The target is a transposase family protein from Brevibacillus choshinensis, or possibly one domain of it. Its site combined the N-terminal loop, a stretch of strands joined by a short turn, and a neighbouring helix. The binder was an antibody Fv. Everything said here about structures and binding came from computer prediction, not from experiments at the bench.

Target sequence: MDNAIIQTIPPHQCPNCGNKKFHKTEKKIQYFQALVGAEVIFVEVQRRRYRCSGCQSKIWDRVSGACSYKKKTDGLVQWERRHETGKETRKKERIR

Starting design: VH: QVQLVQSGAEVKKPGSSVKVSCKASGGSFRNRAFSWVRQAPGQGLEWMGSINPLMDIINYAQKFQGRVTITADESTSTAYMELSSLRSEDTAVYYCARQHGIIFLHWGQGTLVTVSS VL: DIQMTQSPSSVSASVGDRVTITCRASQGIGLFFNWYQQKPGKAPKLLIYAVLKLASGVPSRFSGSGSGTDFTLTISSLQPEDFATYYCQQVLYGITFGQGTKVEIK

Predicted structure:
């Protein structure tokens, strides 16, 4: 129902070889977090992978207004960055 | 059925502060964000900030950062907005609204704050 | 910050007229976009959410369309109770309302 809220953008040009032709391959469903005011909501997004016709590189579509690695909208990521100051260490990965 | 009842109208001097309350009834208080939106006479709607007591999130509009403080008291099901260093251009009706997903579904009746000498 | 620009600022119309209001975002917001109606002395009322979905109890003469940066509210046949001010709203990057469009009796 709500994956229409976050839009996806097909690749325009292959980052490896510059070719503009792609073959659609697999799909996956991801769940993104979005910050709206002070409410975090979950949004289902159908993602599409492509294969470059020139070099066979595989690339996922892009997600508009969101960070696909973190599965968070840009607004949520920005809010988290502003509120990390004055908080204790967010992650423990720096203790090794 | 959710109802939001705000505190009464106030007349304030420039340089002072105002604290407006918004009491929620008829639903779960802690599961939804509360937003504050103001409207100067004859003007449009302006979001000031939001609070989510459950998720411990407070998000202020940049314009009001440093002058606005938004809080919530779960024991009384009441949200508060305090605006400091008042000026005449802060004269407005101040609304609280309860958020459901991406929408502001339930609104308080509004609180007129008049800032004059 | 995202700016939301409505056009026109006001429109004079008669009962039965088709009214079209547009709203432009300064950058792409996907479908994180709503329309509100406000009558004098009253709090705003949700009209349309996620660009095109009618809120509960909203008559079918109201419709929304658009995507990305350009959005439209249409009232297919204006009724007396539709004379009001209409506001667009984005909710992806903080929250911003458009400046409003007043629909008045011609």
């Amino acid at each position: 129902m709500d994956n229409a809220i976050i839009q996806t953008i097909p690749p325009h040009q292959c980052p490896n070889c510059g070719n503009k032709k792609f073959h659609k391959t697999e799909k996956k469903i991801q769940y993104f977090q979005a910050l709206v005011g002070a409410e975090v909501i979950f949004v289902e997004v159908q993602r599409r992978r492509y294969r470059c016709s020139g070099c066979q590189s595989k690339i996922w579509d892009r997600v508009s207004g969101a960070c696909s690695y973190k599965k968070k909208t840009d607004g949520l990521v920005q809010w988290e960055r502003r509120h990390e100051t004055g908080k204790e260490t967010r992650k423990k990965e720096r203790i090794r | 059925q959710v109802q939001l009842v705000q505190s009464g109208a106030e007349v304030k001097k420039p340089g002072s502060s105002v604290k407006v309350s918004c009491k929620a009834s008829g639903g779960s208080f802690r599961n939804r964000a509360f937003s504050w939106v103001r409207q100067a006479p004859g003007q449009g709607l302006e979001w000031m900030g939001s609070i989510n007591p459950l998720m411990d999130i407070i998000n202020y509009a940049q314009k009001f950062q440093g002058r606005v403080t938004i809080t919530a008291d779960e024991s009384t099901s009441t949200a508060y907005m305090e605006l400091s260093s008042l000026r005449s251009e802060d004269t407005a009706v101040y609304y609280c609204a309860r958020q459901h997903g991406i929408i502001f579904l339930h609104w308080g009746q509004g609180t007129l704050v008049t800032v004059s000498s | 910050d995202i700016q939301m620009t409505q056009s026109p600022s006001s429109v004079s119309a008669s009962v039965g007229d088709r009214v079209t209001i547009t709203c432009r975002a300064s950058q792409g917001i996907g479908l994180f976009f709503n329309w509100y109606q406000q009558k004098p002395g009253k709090a705003p009322k949700l009209l349309i959410y996620a660009v095109l979905k009618l809120a509960s109890g909203v008559p079918s003469r109201f419709s929304g369309s658009g995507s990305g940066t350009d959005f439209t509210l249409t009232i297919s046949s204006l009724q007396p109770e539709d004379f009001a001010t209409y506001y667009c709203q984005q909710v992806l990057y903080g929250i911003t309302f458009g400046q409003g469009t007043k629909v008045e009796i011609k």

Numbering runs sequentially along each chain, without an antibody scheme. Binder residues are labelled heavy or light, and the rest belong to the target. At the start, the heavy chain covered the turn at G37 and A38 and reached helix residue W79. The light chain lay against I5, I6, T73 and D74, and both chains touched V36.

The first variant combined heavy A33F, N52Y and Q99Y. Heavy A33 had rested against A38 and E39, while heavy N52 and Q99 hydrogen-bonded to the backbone of A38 and V36, respectively. Predicted binding was far weaker, and no reliable pose emerged. Three aromatic rings probably crowded the turn while displacing amides suited to its backbone.

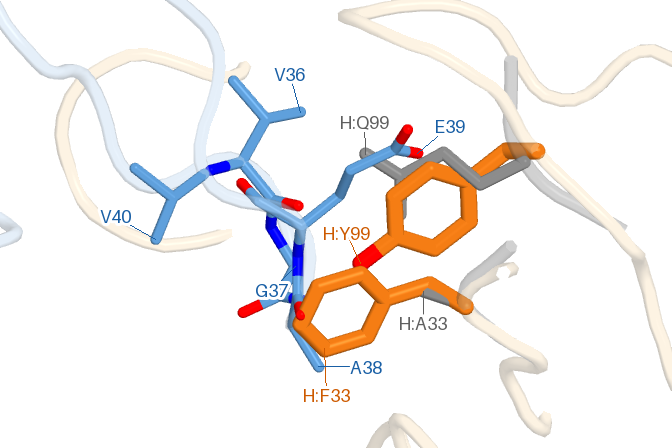
Heavy Q99Y and A33F overlaid on the earlier pose near target V36 to V40, with old side chains gray, new ones orange and target residues blue. Dashes in these pictures mark polar contacts in a single prediction; only those that persist from model to model count as bonds in the text.

Next came light L31K and Y93D. Light L31 had lain against I5, sharing a backbone hydrogen bond with it, and light Y93 had hydrogen-bonded to D74. The pair ranked far lower and could not be placed with confidence. An aspartate beside D74 may have been repelled, though the lysine could also have been responsible.

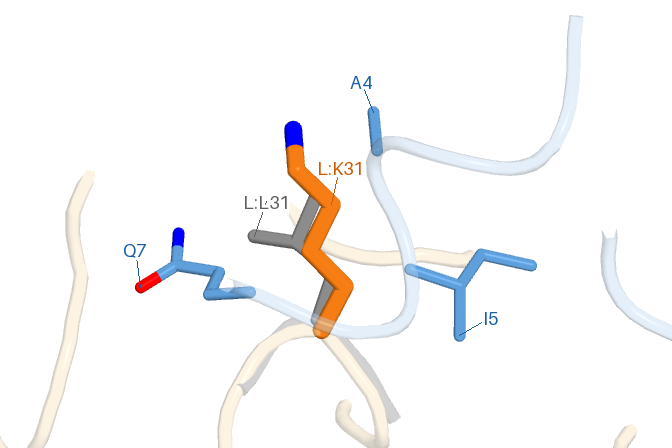
Light L31K overlaid on the earlier pose beside target A4, I5 and Q7.

Heavy R32S, A33M and M55F changed a salt bridge partner of E39, the alanine against A38 and E39, and a methionine touching V40. This variant underperformed badly in silico, with no dependable pose. Crowding at heavy 33 was again a possibility, but it could not be separated from the other changes.

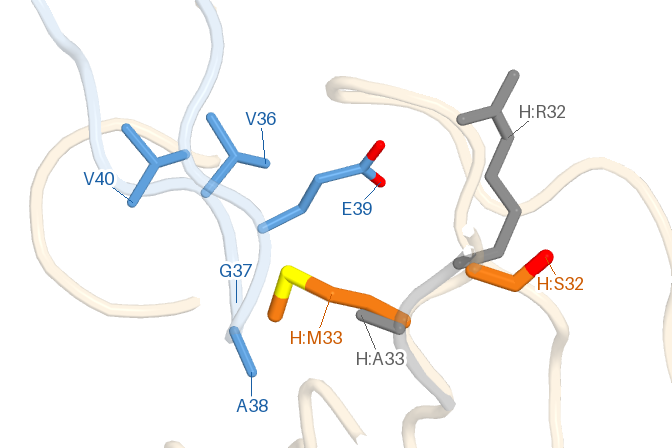
Heavy A33M and R32S overlaid on the earlier pose along target V36 to V40.

Light Y93I, made alone, replaced the tyrosine that lay against D74 and hydrogen-bonded to it. It ranked higher and became the working design. The isoleucine gave up the hydrogen bond but touched both D74 and G75, and light L92 gained contact with G65. A compact side chain may have let this loop settle closer to the start of the helix.

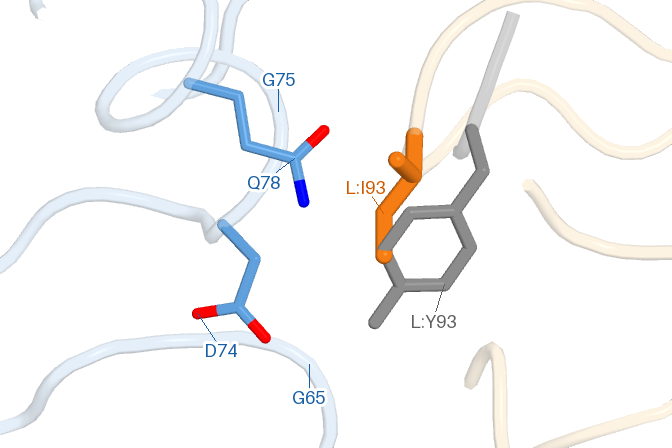
Light Y93I with target G65, D74, G75 and Q78.

Heavy I57Y was then tried with light I29K and F32S. Heavy I57 had contacted A38 and W79, light I29 had grazed Q7, and light F32 had covered A4, I5, I6, A34 and V36. Predicted binding weakened sharply. The pose shifted, and although the tyrosine added V40, the serine kept only I5 and heavy N59 lost a hydrogen bond to R82. Removing the ring from that hydrophobic patch was the likeliest cause, though it was not tested alone.

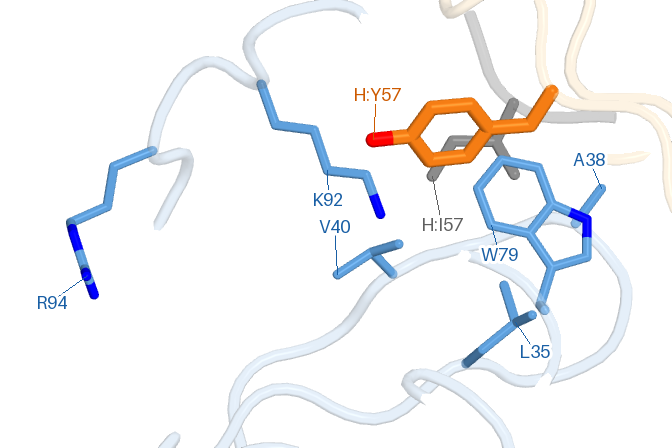
Heavy I57Y among target L35, A38, V40 and W79.

Another variant joined heavy M55F to light L92F and I95T. The old residues had touched V40 (heavy M55), G65 and T73 (light L92) and, faintly, G37 (light I95). It ranked far below the working design. Without a trustworthy pose, there were no new contacts to explain why.

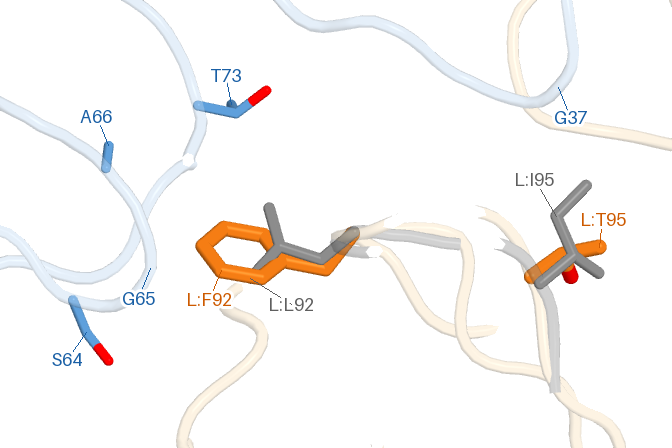
Light L92F and I95T overlaid on the earlier pose near target G37, G65 and T73.

Light L92F was also made by itself, changing only the leucine against G65 and T73. The ranking was essentially unchanged, and the edit was not kept. Phenylalanine made the same contacts, so there seemed to be room for a ring, which pointed suspicion at the previous variant's other edits. Heavy R32 lost its salt bridge to E39, suggesting that this pairing was not essential.

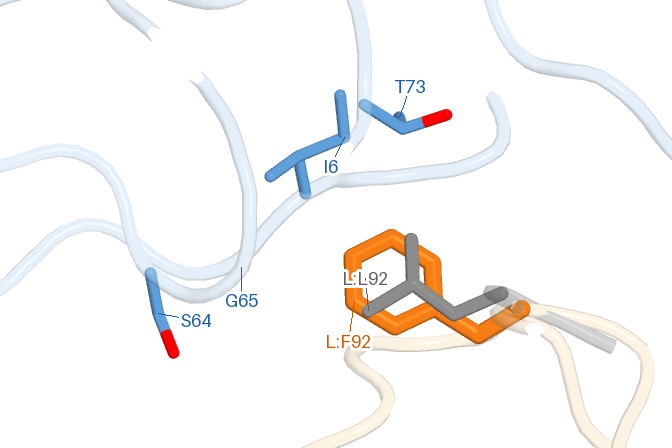
Light L92F with target I6, S64, G65 and T73.

Heavy I102R and light I93V altered isoleucines that had rested on A4 and on D74 and G75, respectively. The variant fell far behind in silico and had no convincing pose. A long, charged arginine plausibly suited the nonpolar surface around A4 poorly, although the shorter valine may have contributed.

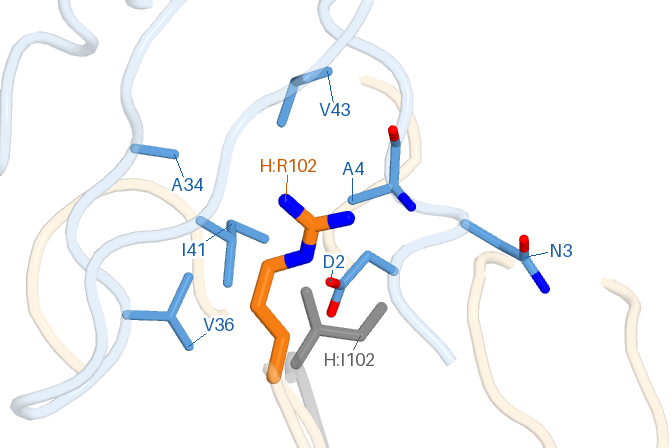
Heavy I102R overlaid on the earlier pose near target A4, A34, V36 and I41.

Light L31N came paired with light L52S. Light L31 had met I5 through both packing and a backbone hydrogen bond, whereas light L52 had no consistent target contact. Predicted binding was stronger, and both edits entered the working design. The asparagine preserved the I5 contacts, touched A4 and added hydrogen bonds to the backbone of N3 and I5. The serine still had no steady partner. A short amide suits exposed loop backbone, making light N31 the likelier, though unproven, source of the gain.

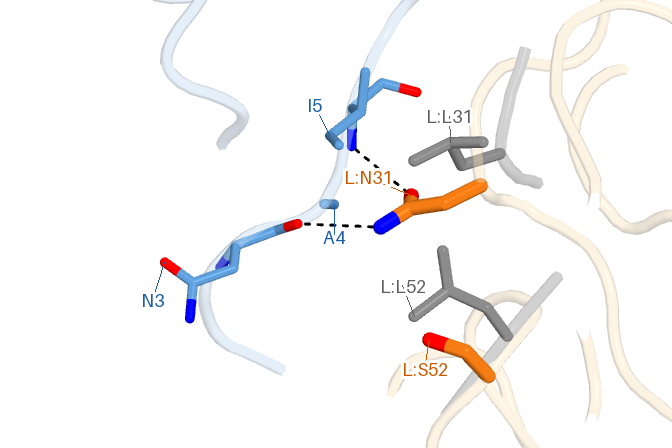
Light L31N and L52S with target N3, A4 and I5.

Light G30S and L92V replaced a glycine that skimmed I5 and Q7 and the leucine on T73. Together they ranked much lower. In a shifted pose, the serine touched A4 and I5, the valine met I5 instead of T73, and light G28 lost a backbone hydrogen bond to S64. Valine may have been too short to hold the T73 side of the site.

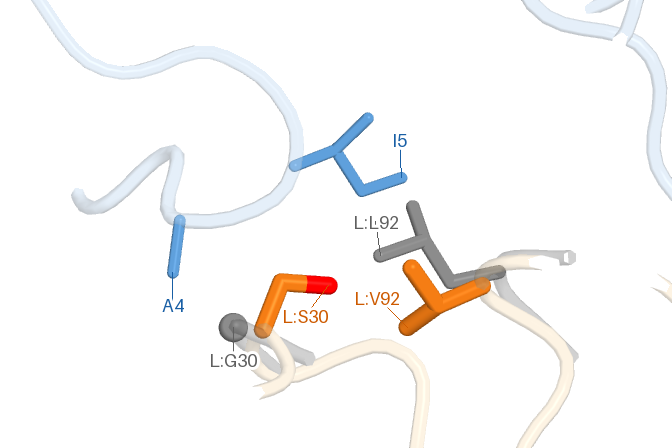
Light G30S and L92V beside target A4 and I5, with the old binder overlaid on the new pose.

Heavy R32L accompanied light F32W. By then the arginine only brushed E39, while the phenylalanine sat among A4, I5, I6, A34, V36 and I41. The variant underperformed by a wide margin in silico, and its pose was unresolved. Since the arginine was doing little, tryptophan overfilling the hydrophobic patch seemed the better explanation.

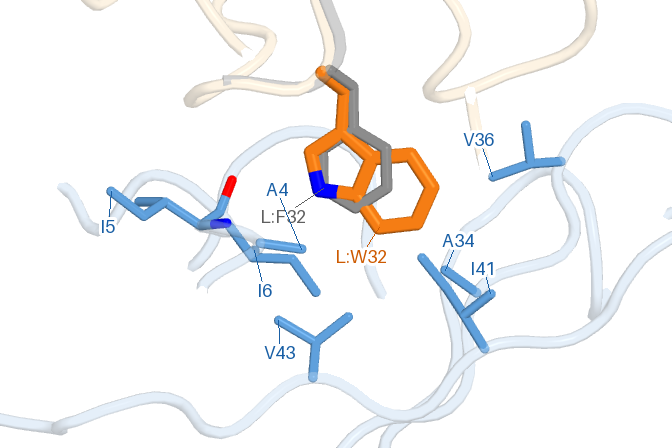
Light F32W overlaid on the earlier pose among target I5, I6, A34, V36 and I41.

Heavy D56E and I102N were combined with light I95L. Heavy D56 had lacked a stable contact, heavy I102 had touched M1 and V36, and light I95 had only just reached G37. Predicted binding was much weaker. The glutamate and leucine made only glancing contacts, and the asparagine retained V36 alone. Across the interface, light N31 lost its hold on N3 and A4. A polar residue at heavy 102 may have loosened the target's N-terminal loop.

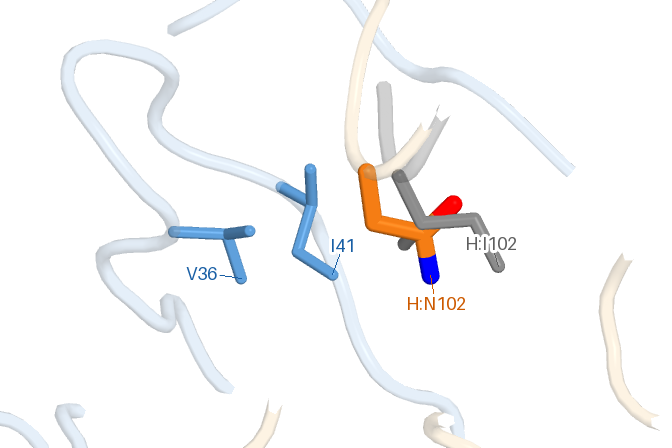
Heavy I102N near target V36 and I41, with the old binder overlaid on the new pose.

Heavy N59W and light V91Y followed. The asparagine had hydrogen-bonded to R82 and the G37 backbone while lying against W79, and the valine had touched V36. The ranking dropped steeply. The pose moved, with the tyrosine still on V36 but the tryptophan merely grazing G37 and A38. Added bulk probably could not replace an amide that tied the turn to the helix.

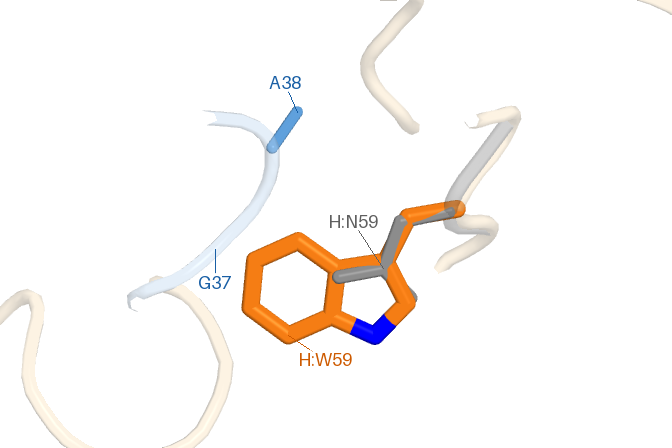
Heavy N59W near target G37 and A38, with the old binder overlaid on the new pose.

Light G30N, K53N and L92F were made together. Light G30 had been at the fringe of I5 and Q7, light K53 at the fringe of D2 and N3, and light L92 against T73. This variant outperformed the working design in silico and replaced it. Light N30 lay against I6 and hydrogen-bonded to the backbone of Q7 and S64, light F92 covered G65 and T73, and light N53 grazed N3. Light G28 and N31 each gave up a backbone hydrogen bond. Because light L92F had been neutral earlier, the bridge that light N30 formed between two target loops was a plausible explanation, but the credit could not be divided.

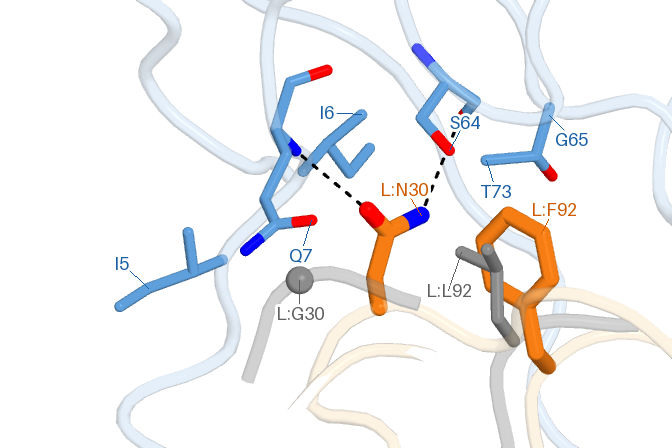
Light L92F and G30N with target I6, Q7, S64, G65 and T73.

Heavy I58T was paired with light I93Y, restoring the original tyrosine. Heavy I58 had hydrogen-bonded to W79 through its backbone, and light I93 had rested on G75. Predicted binding stayed about level, and neither edit was kept. Threonine preserved the bond, as expected for one made by the main chain, while tyrosine only brushed G65 and D74. Isoleucine's earlier advantage may have depended on its neighbours, or the threonine may have offset its loss.

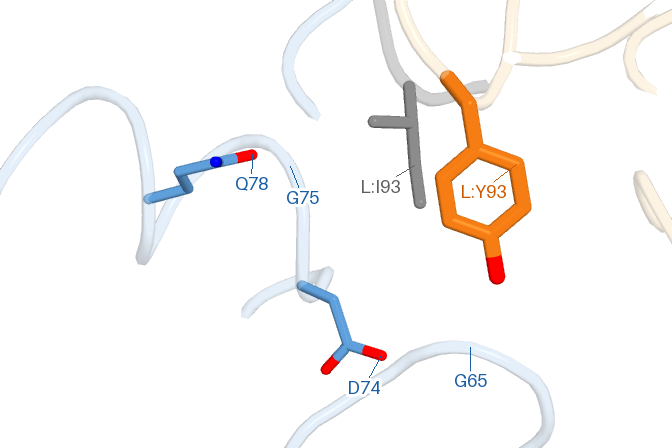
Light I93Y with target G65, D74, G75 and Q78.

The best design carried light G30N, L31N, L52S, K53N, L92F and Y93I, with the heavy chain unchanged. It ranked far higher than the start, and its interface was predicted with confidence.

Final design: VH: QVQLVQSGAEVKKPGSSVKVSCKASGGSFRNRAFSWVRQAPGQGLEWMGSINPLMDIINYAQKFQGRVTITADESTSTAYMELSSLRSEDTAVYYCARQHGIIFLHWGQGTLVTVSS VL: DIQMTQSPSSVSASVGDRVTITCRASQGINNFFNWYQQKPGKAPKLLIYAVSNLASGVPSRFSGSGSGTDFTLTISSLQPEDFATYYCQQVFIGITFGQGTKVEIK

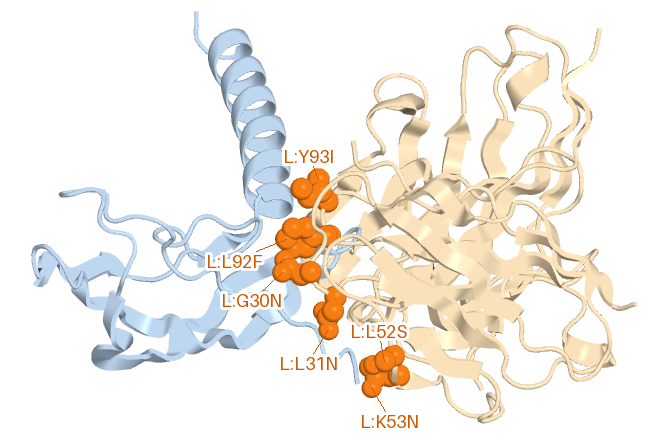
The whole final complex, with the target pale blue, the binder pale orange and side chains that differ from the start as orange spheres.

For this target, the predictions favored short amides facing exposed backbone: light N30 and N31 along the N-terminal loop, and heavy N52, N59 and Q99 around V36 to A38. They favored phenylalanine at light 32 on the patch formed by A4, I6, A34 and V36, supported by nonpolar residues at heavy 57, heavy 102 and light 91. Leucine or phenylalanine suited light 92 against T73, and isoleucine suited light 93 beside G75, though that preference was less firm.

The predictions disfavored variants that put bulk at heavy 33 or in place of the amides around the turn, resized light 32, made heavy 102 polar or set an acid beside D74. Each of those warnings came from combined edits, so they apply less certainly to any single position.